The binder covered the edge of a β-sheet and the neighbouring helix on its target, an archaeal selenoprotein. Such a surface offers backbone groups for strand pairing, with hydrophobic side chains alongside.

Target sequence: MVDVSITFCVPCRFQQKAIQDADAILKEFGRRLASVRLVTGDDGVYDVAVDGRVIYSLDEEQRFPETNVLIARIRERLPDA

Starting minibinder, 64 residues: SEFDYDFSELLQYYFNEVLKNYEDITAELVVKLGDDGNYYLVMFIYDKDGNLIEAKLLGKFKID

Co-folded model of the target and the binder:
Amino acid sequence: MVDVSITFCVPCRFQQKAIQDADAILKEFGRRLASVRLVTGDDGVYDVAVDGRVIYSLDEEQRFPETNVLIARIRERLPDA
Amino acid sequence: SEFDYDFSELLQYYFNEVLKNYEDITAELVVKLGDDGNYYLVMFIYDKDGNLIEAKLLGKFKID
């Protein structure tokens, strides 16, 4: 099981995207997730992390993640069945 | 299930409520899988110095 977090900029109004991504992640992985955390931030942040390791950063990638990209990258971090 | 709510609706409700009422704070809204196989929705609110000012269990539900 893994912990997933999304840190998102509140002044930038990224809340809806963060909620949509968290919902999709919970529905896709279910019990394979120990937790999903939505964490408020600022300064244009949109970071998705698995077990504390950032797997997607808006600042690095220079674009918002498609939800399917997040799901694929989270799946790469899950233990094999 | 003990709760029959869509995750997105629960998350939107509590985040909108938190963000409306607090300035200069950080918040975490956590969905956590418990040892009993249920999911727990927990809210944590921190002040600008990082001190915890509120921690609340908001609900319990199953995903299946």

All structures and binding outcomes here were computed, not measured. Each variant was made from the template, the best design so far. Residues belong to the binder unless assigned to the target.

## Variant 1: positions 26 and 28

The first strand carried threonine 26 to tryptophan and glutamate 28 to threonine. Thr26 had grazed target Thr40, while Glu28 had formed a salt bridge with target Arg37 and touched target Val39. With these mutations, predicted association deteriorated. Trp26 reached target Val39 and Thr28 touched target Arg37, but this packing probably could not replace the charge pair.

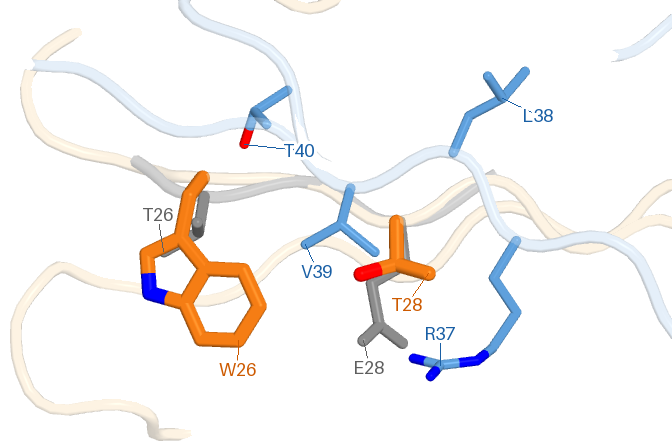
Threonine 26 to tryptophan and glutamate 28 to threonine near target Arg37 and Val39, with old side chains gray, new ones orange and target residues blue. Dashes in these pictures mark polar contacts in a single prediction; the text counts only contacts that most of the models share.

## Variant 2: positions 19 and 29

Leucine 19 to histidine altered a helix contact with target Val10, and leucine 29 to glutamate altered a residue backbone-paired with target Leu38. Binding was expected to decrease sharply. His19 shifted to target Thr40, and the pairing survived. Placing polar groups beside hydrophobic surface may have been costly.

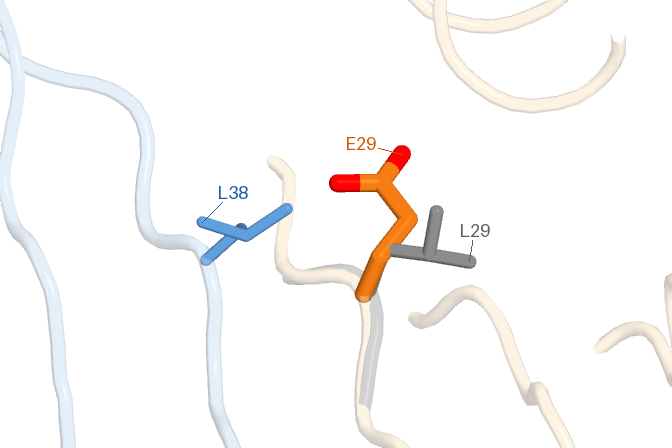
Leucine 29 to glutamate beside target Leu38.

## Variant 3: positions 19 and 28

Leucine 19 to alanine and glutamate 28 to glutamine revisited the contacts with target Val10 and Arg37. Against the template, they were predicted to leave binding about unchanged. Ala19 only brushed the target, while Gln28 hydrogen-bonded to target Arg37, perhaps standing in for the salt bridge.

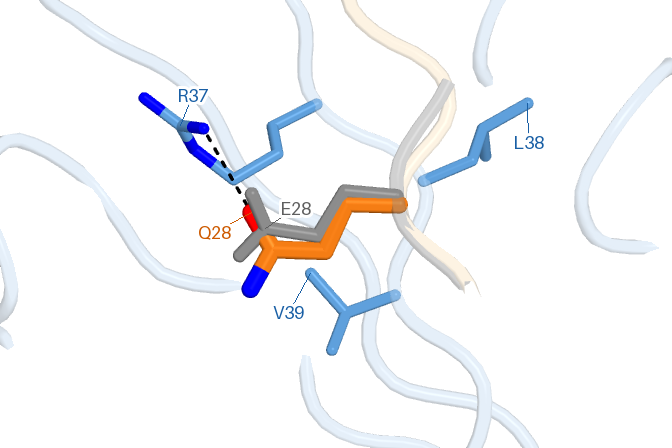
Glutamate 28 to glutamine beside target Arg37 and Val39.

## Variant 4: positions 6, 7, 8 and 33

Aspartate 6 to serine, phenylalanine 7 to leucine and serine 8 to alanine changed residues facing target Asp23 and Leu26. Leucine 33 to phenylalanine changed one against target Arg31 and Ala34. Modelled association seemed to hold. A like-charge pairing with target Asp23 disappeared and Phe33 reached target Leu26, Gly30 and Leu33, but lost hydrogen bonds from position 33 and Tyr39 may have offset this.

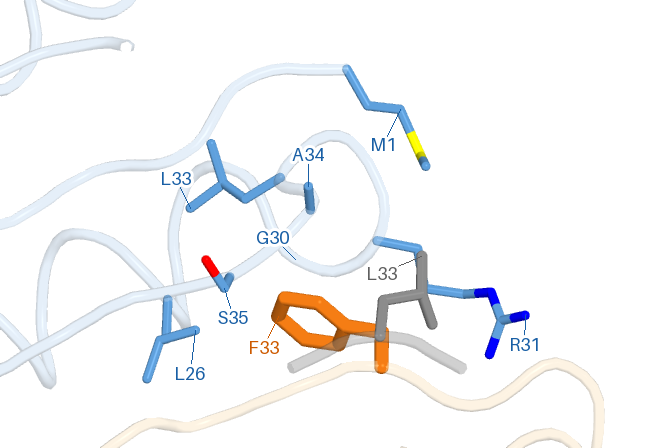
Leucine 33 to phenylalanine near target Leu26, Gly30 and Leu33.

## Variant 5: positions 7, 8, 12 and 63

Phenylalanine 7 to leucine, serine 8 to threonine and glutamine 12 to threonine altered helix contacts with target Leu26, Asp23, Gln16 and Ile19. Isoleucine 63 to leucine changed a loop residue without a steady partner. Binding was expected to increase, and this became the template. Leu7 touched target Asp23, Thr8 hydrogen-bonded to it, Thr12 kept the bond to target Gln16, and Leu63 covered target Leu26. Any of these could have helped.

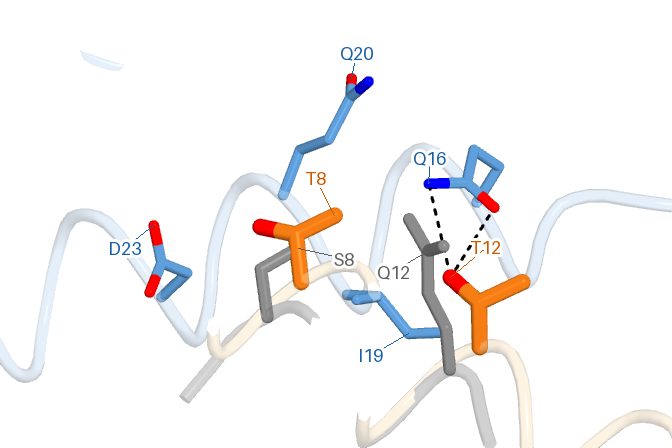
Serine 8 to threonine and glutamine 12 to threonine facing target Gln16 and Asp23.

## Variant 6: positions 7, 11, 31 and 39

The mutations were leucine 7 to phenylalanine, leucine 11 to glutamate, valine 31 to leucine and tyrosine 39 to phenylalanine. Leu7 had touched target Asp23, Leu11 target Ile19 and Leu38, and Val31 target Leu26, while Tyr39 made glancing contacts. The prediction was a poorer binder. Phe7 gained packing, but Glu11 made no steady contact, suggesting that a carboxylate suited this hydrophobic patch poorly.

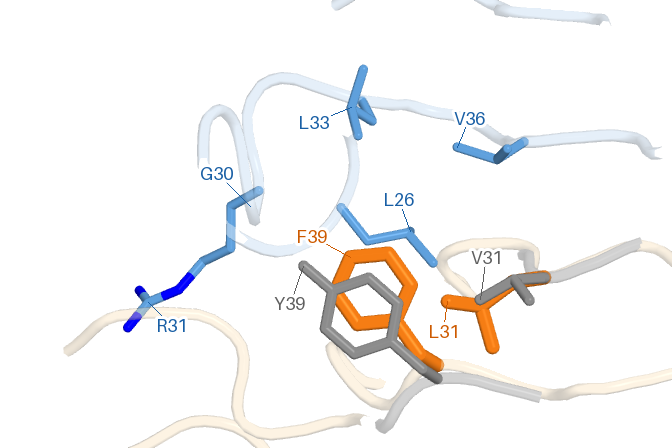
Valine 31 to leucine and tyrosine 39 to phenylalanine near target Leu26 and Arg31.

## Variant 7: positions 30 and 63

Valine 30 to leucine and leucine 63 to methionine changed residues resting on target Arg37 and Leu26, respectively. With both, computed association seemed to hold. Leu30 kept its contact, Met63 loosened and Glu28 added packing against target Arg37, plausibly an even trade.

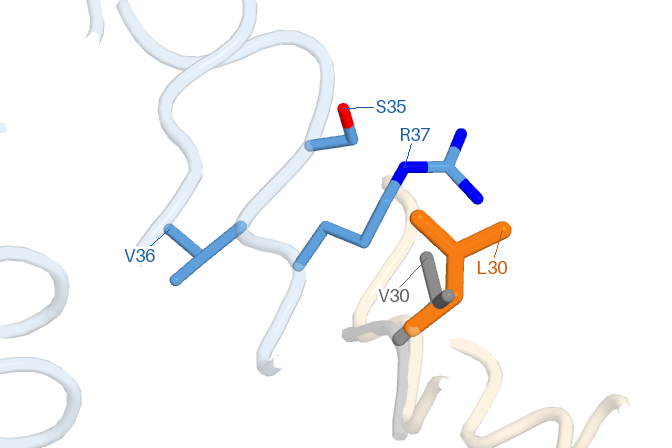
Valine 30 to leucine beside target Arg37.

## Variant 8: positions 11, 27, 29 and 37

Leucine 11 to glutamate, at the contact with target Ile19 and Leu38, joined alanine 27 to arginine, leucine 29 to phenylalanine and glycine 37 to proline. Those three backbones had bonded to target Thr40, Leu38 and Arg31, respectively. Binding was expected to fall far below the template's. No reliable bound arrangement emerged, so contacts could not explain the loss.

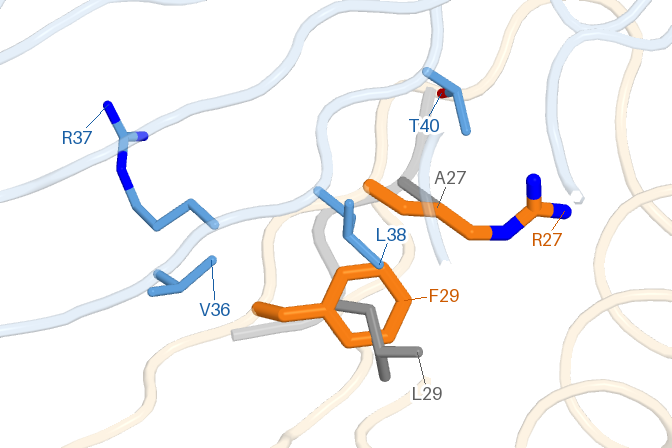
Alanine 27 to arginine and leucine 29 to phenylalanine with target Leu38 and Thr40.

## Variant 9: positions 15, 27, 33 and 63

Phenylalanine 15 to aspartate replaced a ring lying against target Phe8, Ile19, Leu38 and Thr40. Alanine 27 to arginine, leucine 33 to isoleucine and leucine 63 to lysine altered partners of target Thr40, Arg31 and Leu26, respectively. Together they were predicted to make a much poorer binder. Strand pairing persisted, but Asp15 turned to target Gln15 and Lys63 left target Leu26, so lost hydrophobic packing was the likely cause.

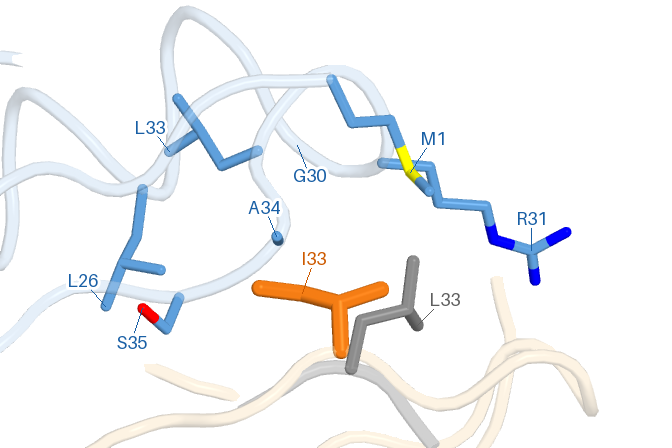
Leucine 33 to isoleucine near target Leu33 and Ala34.

## Variant 10: positions 33 and 43

Leucine 33 to phenylalanine returned, now with methionine 43 to lysine. Leu33 had touched target Arg31 and paired with target Ala34, while Met43 had no steady contact. Predicted association improved, making this the template. Phe33 kept both contacts and added target Leu26, Gly30 and Leu33, while Phe3 settled against target Leu26 and Lys27. The wider packing probably helped, although an indirect effect of Lys43 remained possible.

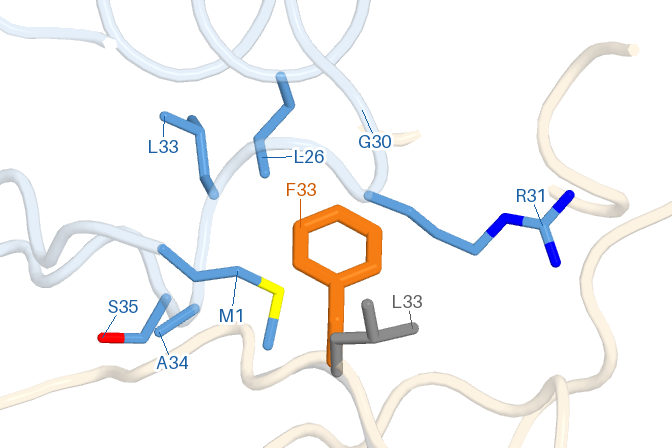
Leucine 33 to phenylalanine among target Leu26, Gly30, Arg31 and Leu33.

## Variant 11: positions 27 and 28

Alanine 27 to threonine and glutamate 28 to phenylalanine changed the backbone partner of target Thr40 and the charge partner of target Arg37. Binding was expected to decrease greatly. Both interactions vanished, and Phe28 paired with target Leu38, suggesting a slipped strand register.

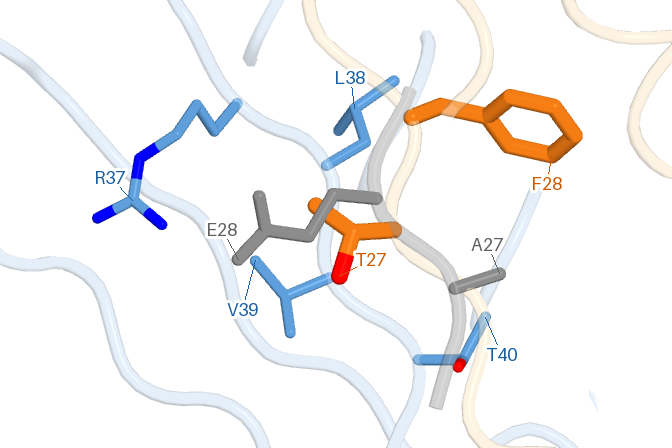
Alanine 27 to threonine and glutamate 28 to phenylalanine along target Arg37 to Thr40.

## Variant 12: positions 7 and 33

Leucine 7 to phenylalanine and phenylalanine 33 to glycine changed two residues touching target Leu26, the latter also lining the adjoining target loop. They were predicted to leave a poorer binder. Phe7 moved to target Asp23, and Gly33 merely grazed target Arg31. Glycine's flexibility and missing side chain may explain the lost backbone pairing and packing.

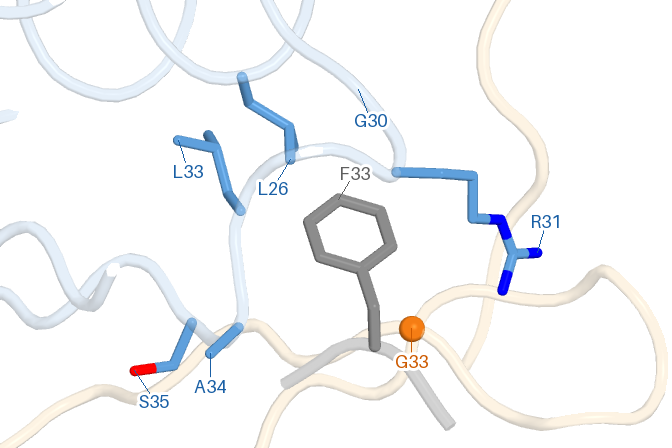
Phenylalanine 33 to glycine near target Arg31 and Ala34.

## Variant 13: positions 3 and 8

Phenylalanine 3 to tyrosine accompanied threonine 8 to alanine. Phe3 had rested on target Leu26 and Lys27, while Thr8 by now only skimmed target Ile19 and Asp23. Modelled association deteriorated. Ala8 sat much as before, but Tyr3 disengaged and Phe33 lost some packing. The added hydroxyl was perhaps costly to bury.

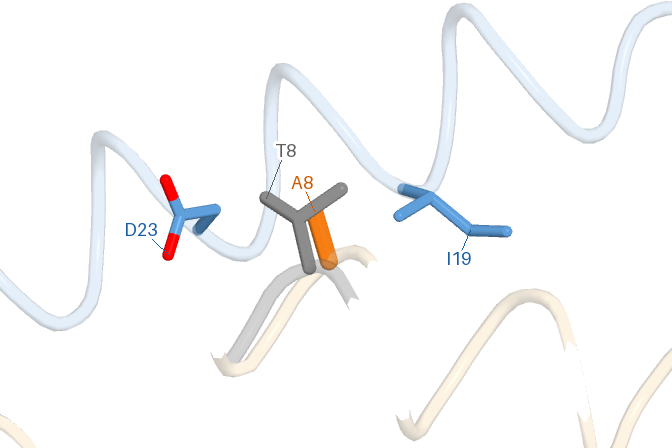
Threonine 8 to alanine beside target Ile19 and Asp23.

## Variant 14: positions 2, 3, 19 and 26

This variant combined glutamate 2 to lysine, phenylalanine 3 to tyrosine, leucine 19 to phenylalanine and threonine 26 to isoleucine. Only Phe3, on target Leu26 and Lys27, and Leu19, on target Val10, had made firm contacts. Binding was expected to decrease. Phe19 moved to target Thr40, and Tyr3 again disengaged, a plausible source of the loss.

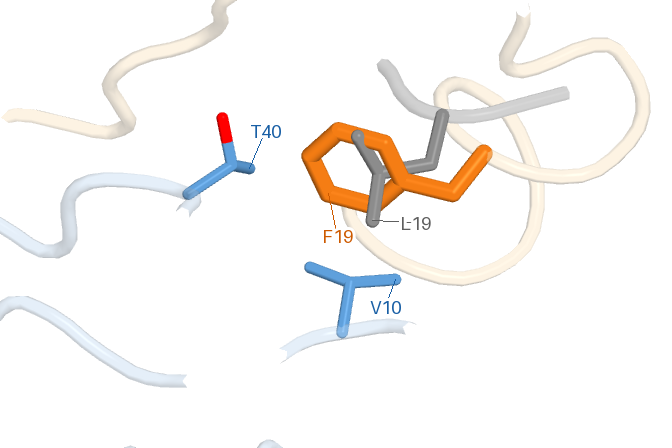
Leucine 19 to phenylalanine near target Val10 and Thr40.

## Variant 15: positions 3 and 32

Phenylalanine 3 to histidine changed the same ring, and lysine 32 to arginine changed a residue brushing target Ala34 and Ser35. Against the template, a poorer binder was predicted. Arg32 leaned on target Ser35, but His3 found no steady partner, consistent with a preference for a nonpolar ring.

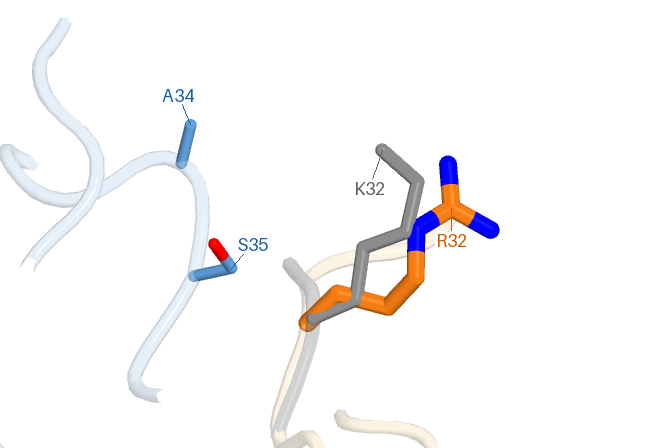
Lysine 32 to arginine beside target Ala34 and Ser35.

## Variant 16: positions 27, 29, 30 and 35

Alanine 27 to tryptophan, leucine 29 to methionine and valine 30 to asparagine altered partners of target Thr40, Leu38 and Arg37. Aspartate 35 to isoleucine changed an unengaged loop residue. Computed association deteriorated severely. The strand contacts survived, while Phe3 and Leu7 gave way to Tyr39 and Leu63 on target Leu26. These shifts did not readily explain so large a loss.

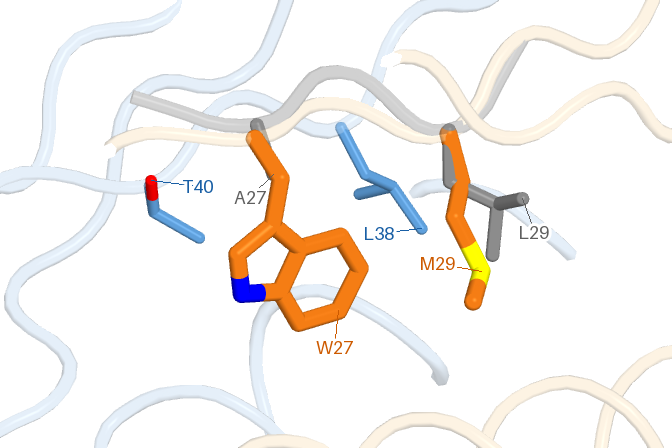
Alanine 27 to tryptophan and leucine 29 to methionine beside target Leu38 and Thr40.

## Variant 17: positions 18 and 19

Valine 18 to isoleucine accompanied leucine 19 to phenylalanine. Val18 had lacked a steady contact, and Leu19 had touched target Val10. Binding was expected to increase, and both mutations were kept. Phe19 spanned target Val10 and Thr40, and Tyr39 bonded to the backbone of target Arg31, although Phe33 lost some packing. Unlike in variant 14, the new ring retained target Val10, possibly helped indirectly by Ile18.

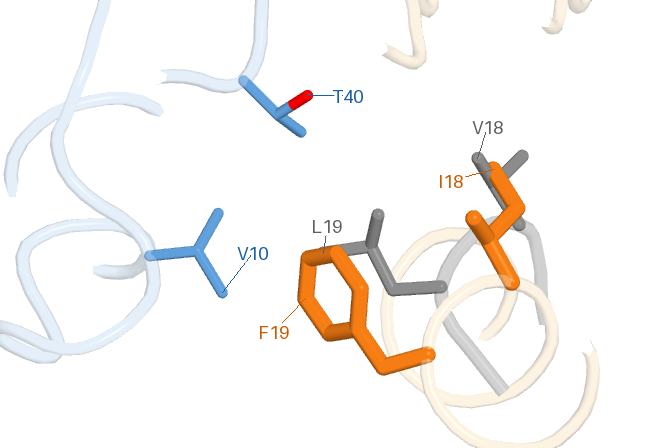
Valine 18 to isoleucine and leucine 19 to phenylalanine with target Val10 and Thr40.

## The resulting design

Variant 17 was the best overall, predicted to bind far better than the start. It combined the mutations of variants 5, 10 and 17.

Final sequence: SEFDYDLTELLTYYFNEIFKNYEDITAELVVKFGDDGNYYLVKFIYDKDGNLIEAKLLGKFKLD

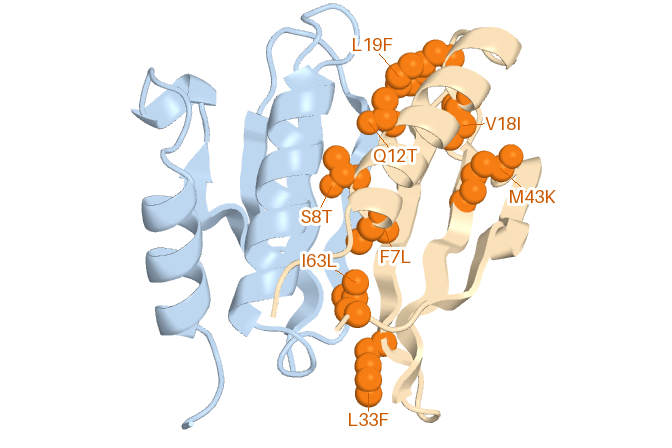
The final complex, with the target pale blue, the binder pale orange and side chains that differ from the start as orange spheres.

The predictions favored a strand pairing through positions 27, 29, 31 and 33 with target Thr40, Leu38, Val36 and Ala34, and glutamate or glutamine at 28 to engage target Arg37. Beside it, they favored a hydrophobic helix face, with Leu11 and Phe15 over target Ile19 and Leu38, and Phe19, introduced with Ile18, over target Val10 and Thr40. Thr12 supplied a hydrogen bond to target Gln16, Phe3 and Leu63 covered target Leu26, and Phe33 lay against target Arg31.

They disfavored carboxylates at 11, 15 or 29, more polar rings at 3, glycine at 33, and larger replacements for Ala27. Because each of these came with other mutations, their individual costs remained inferences.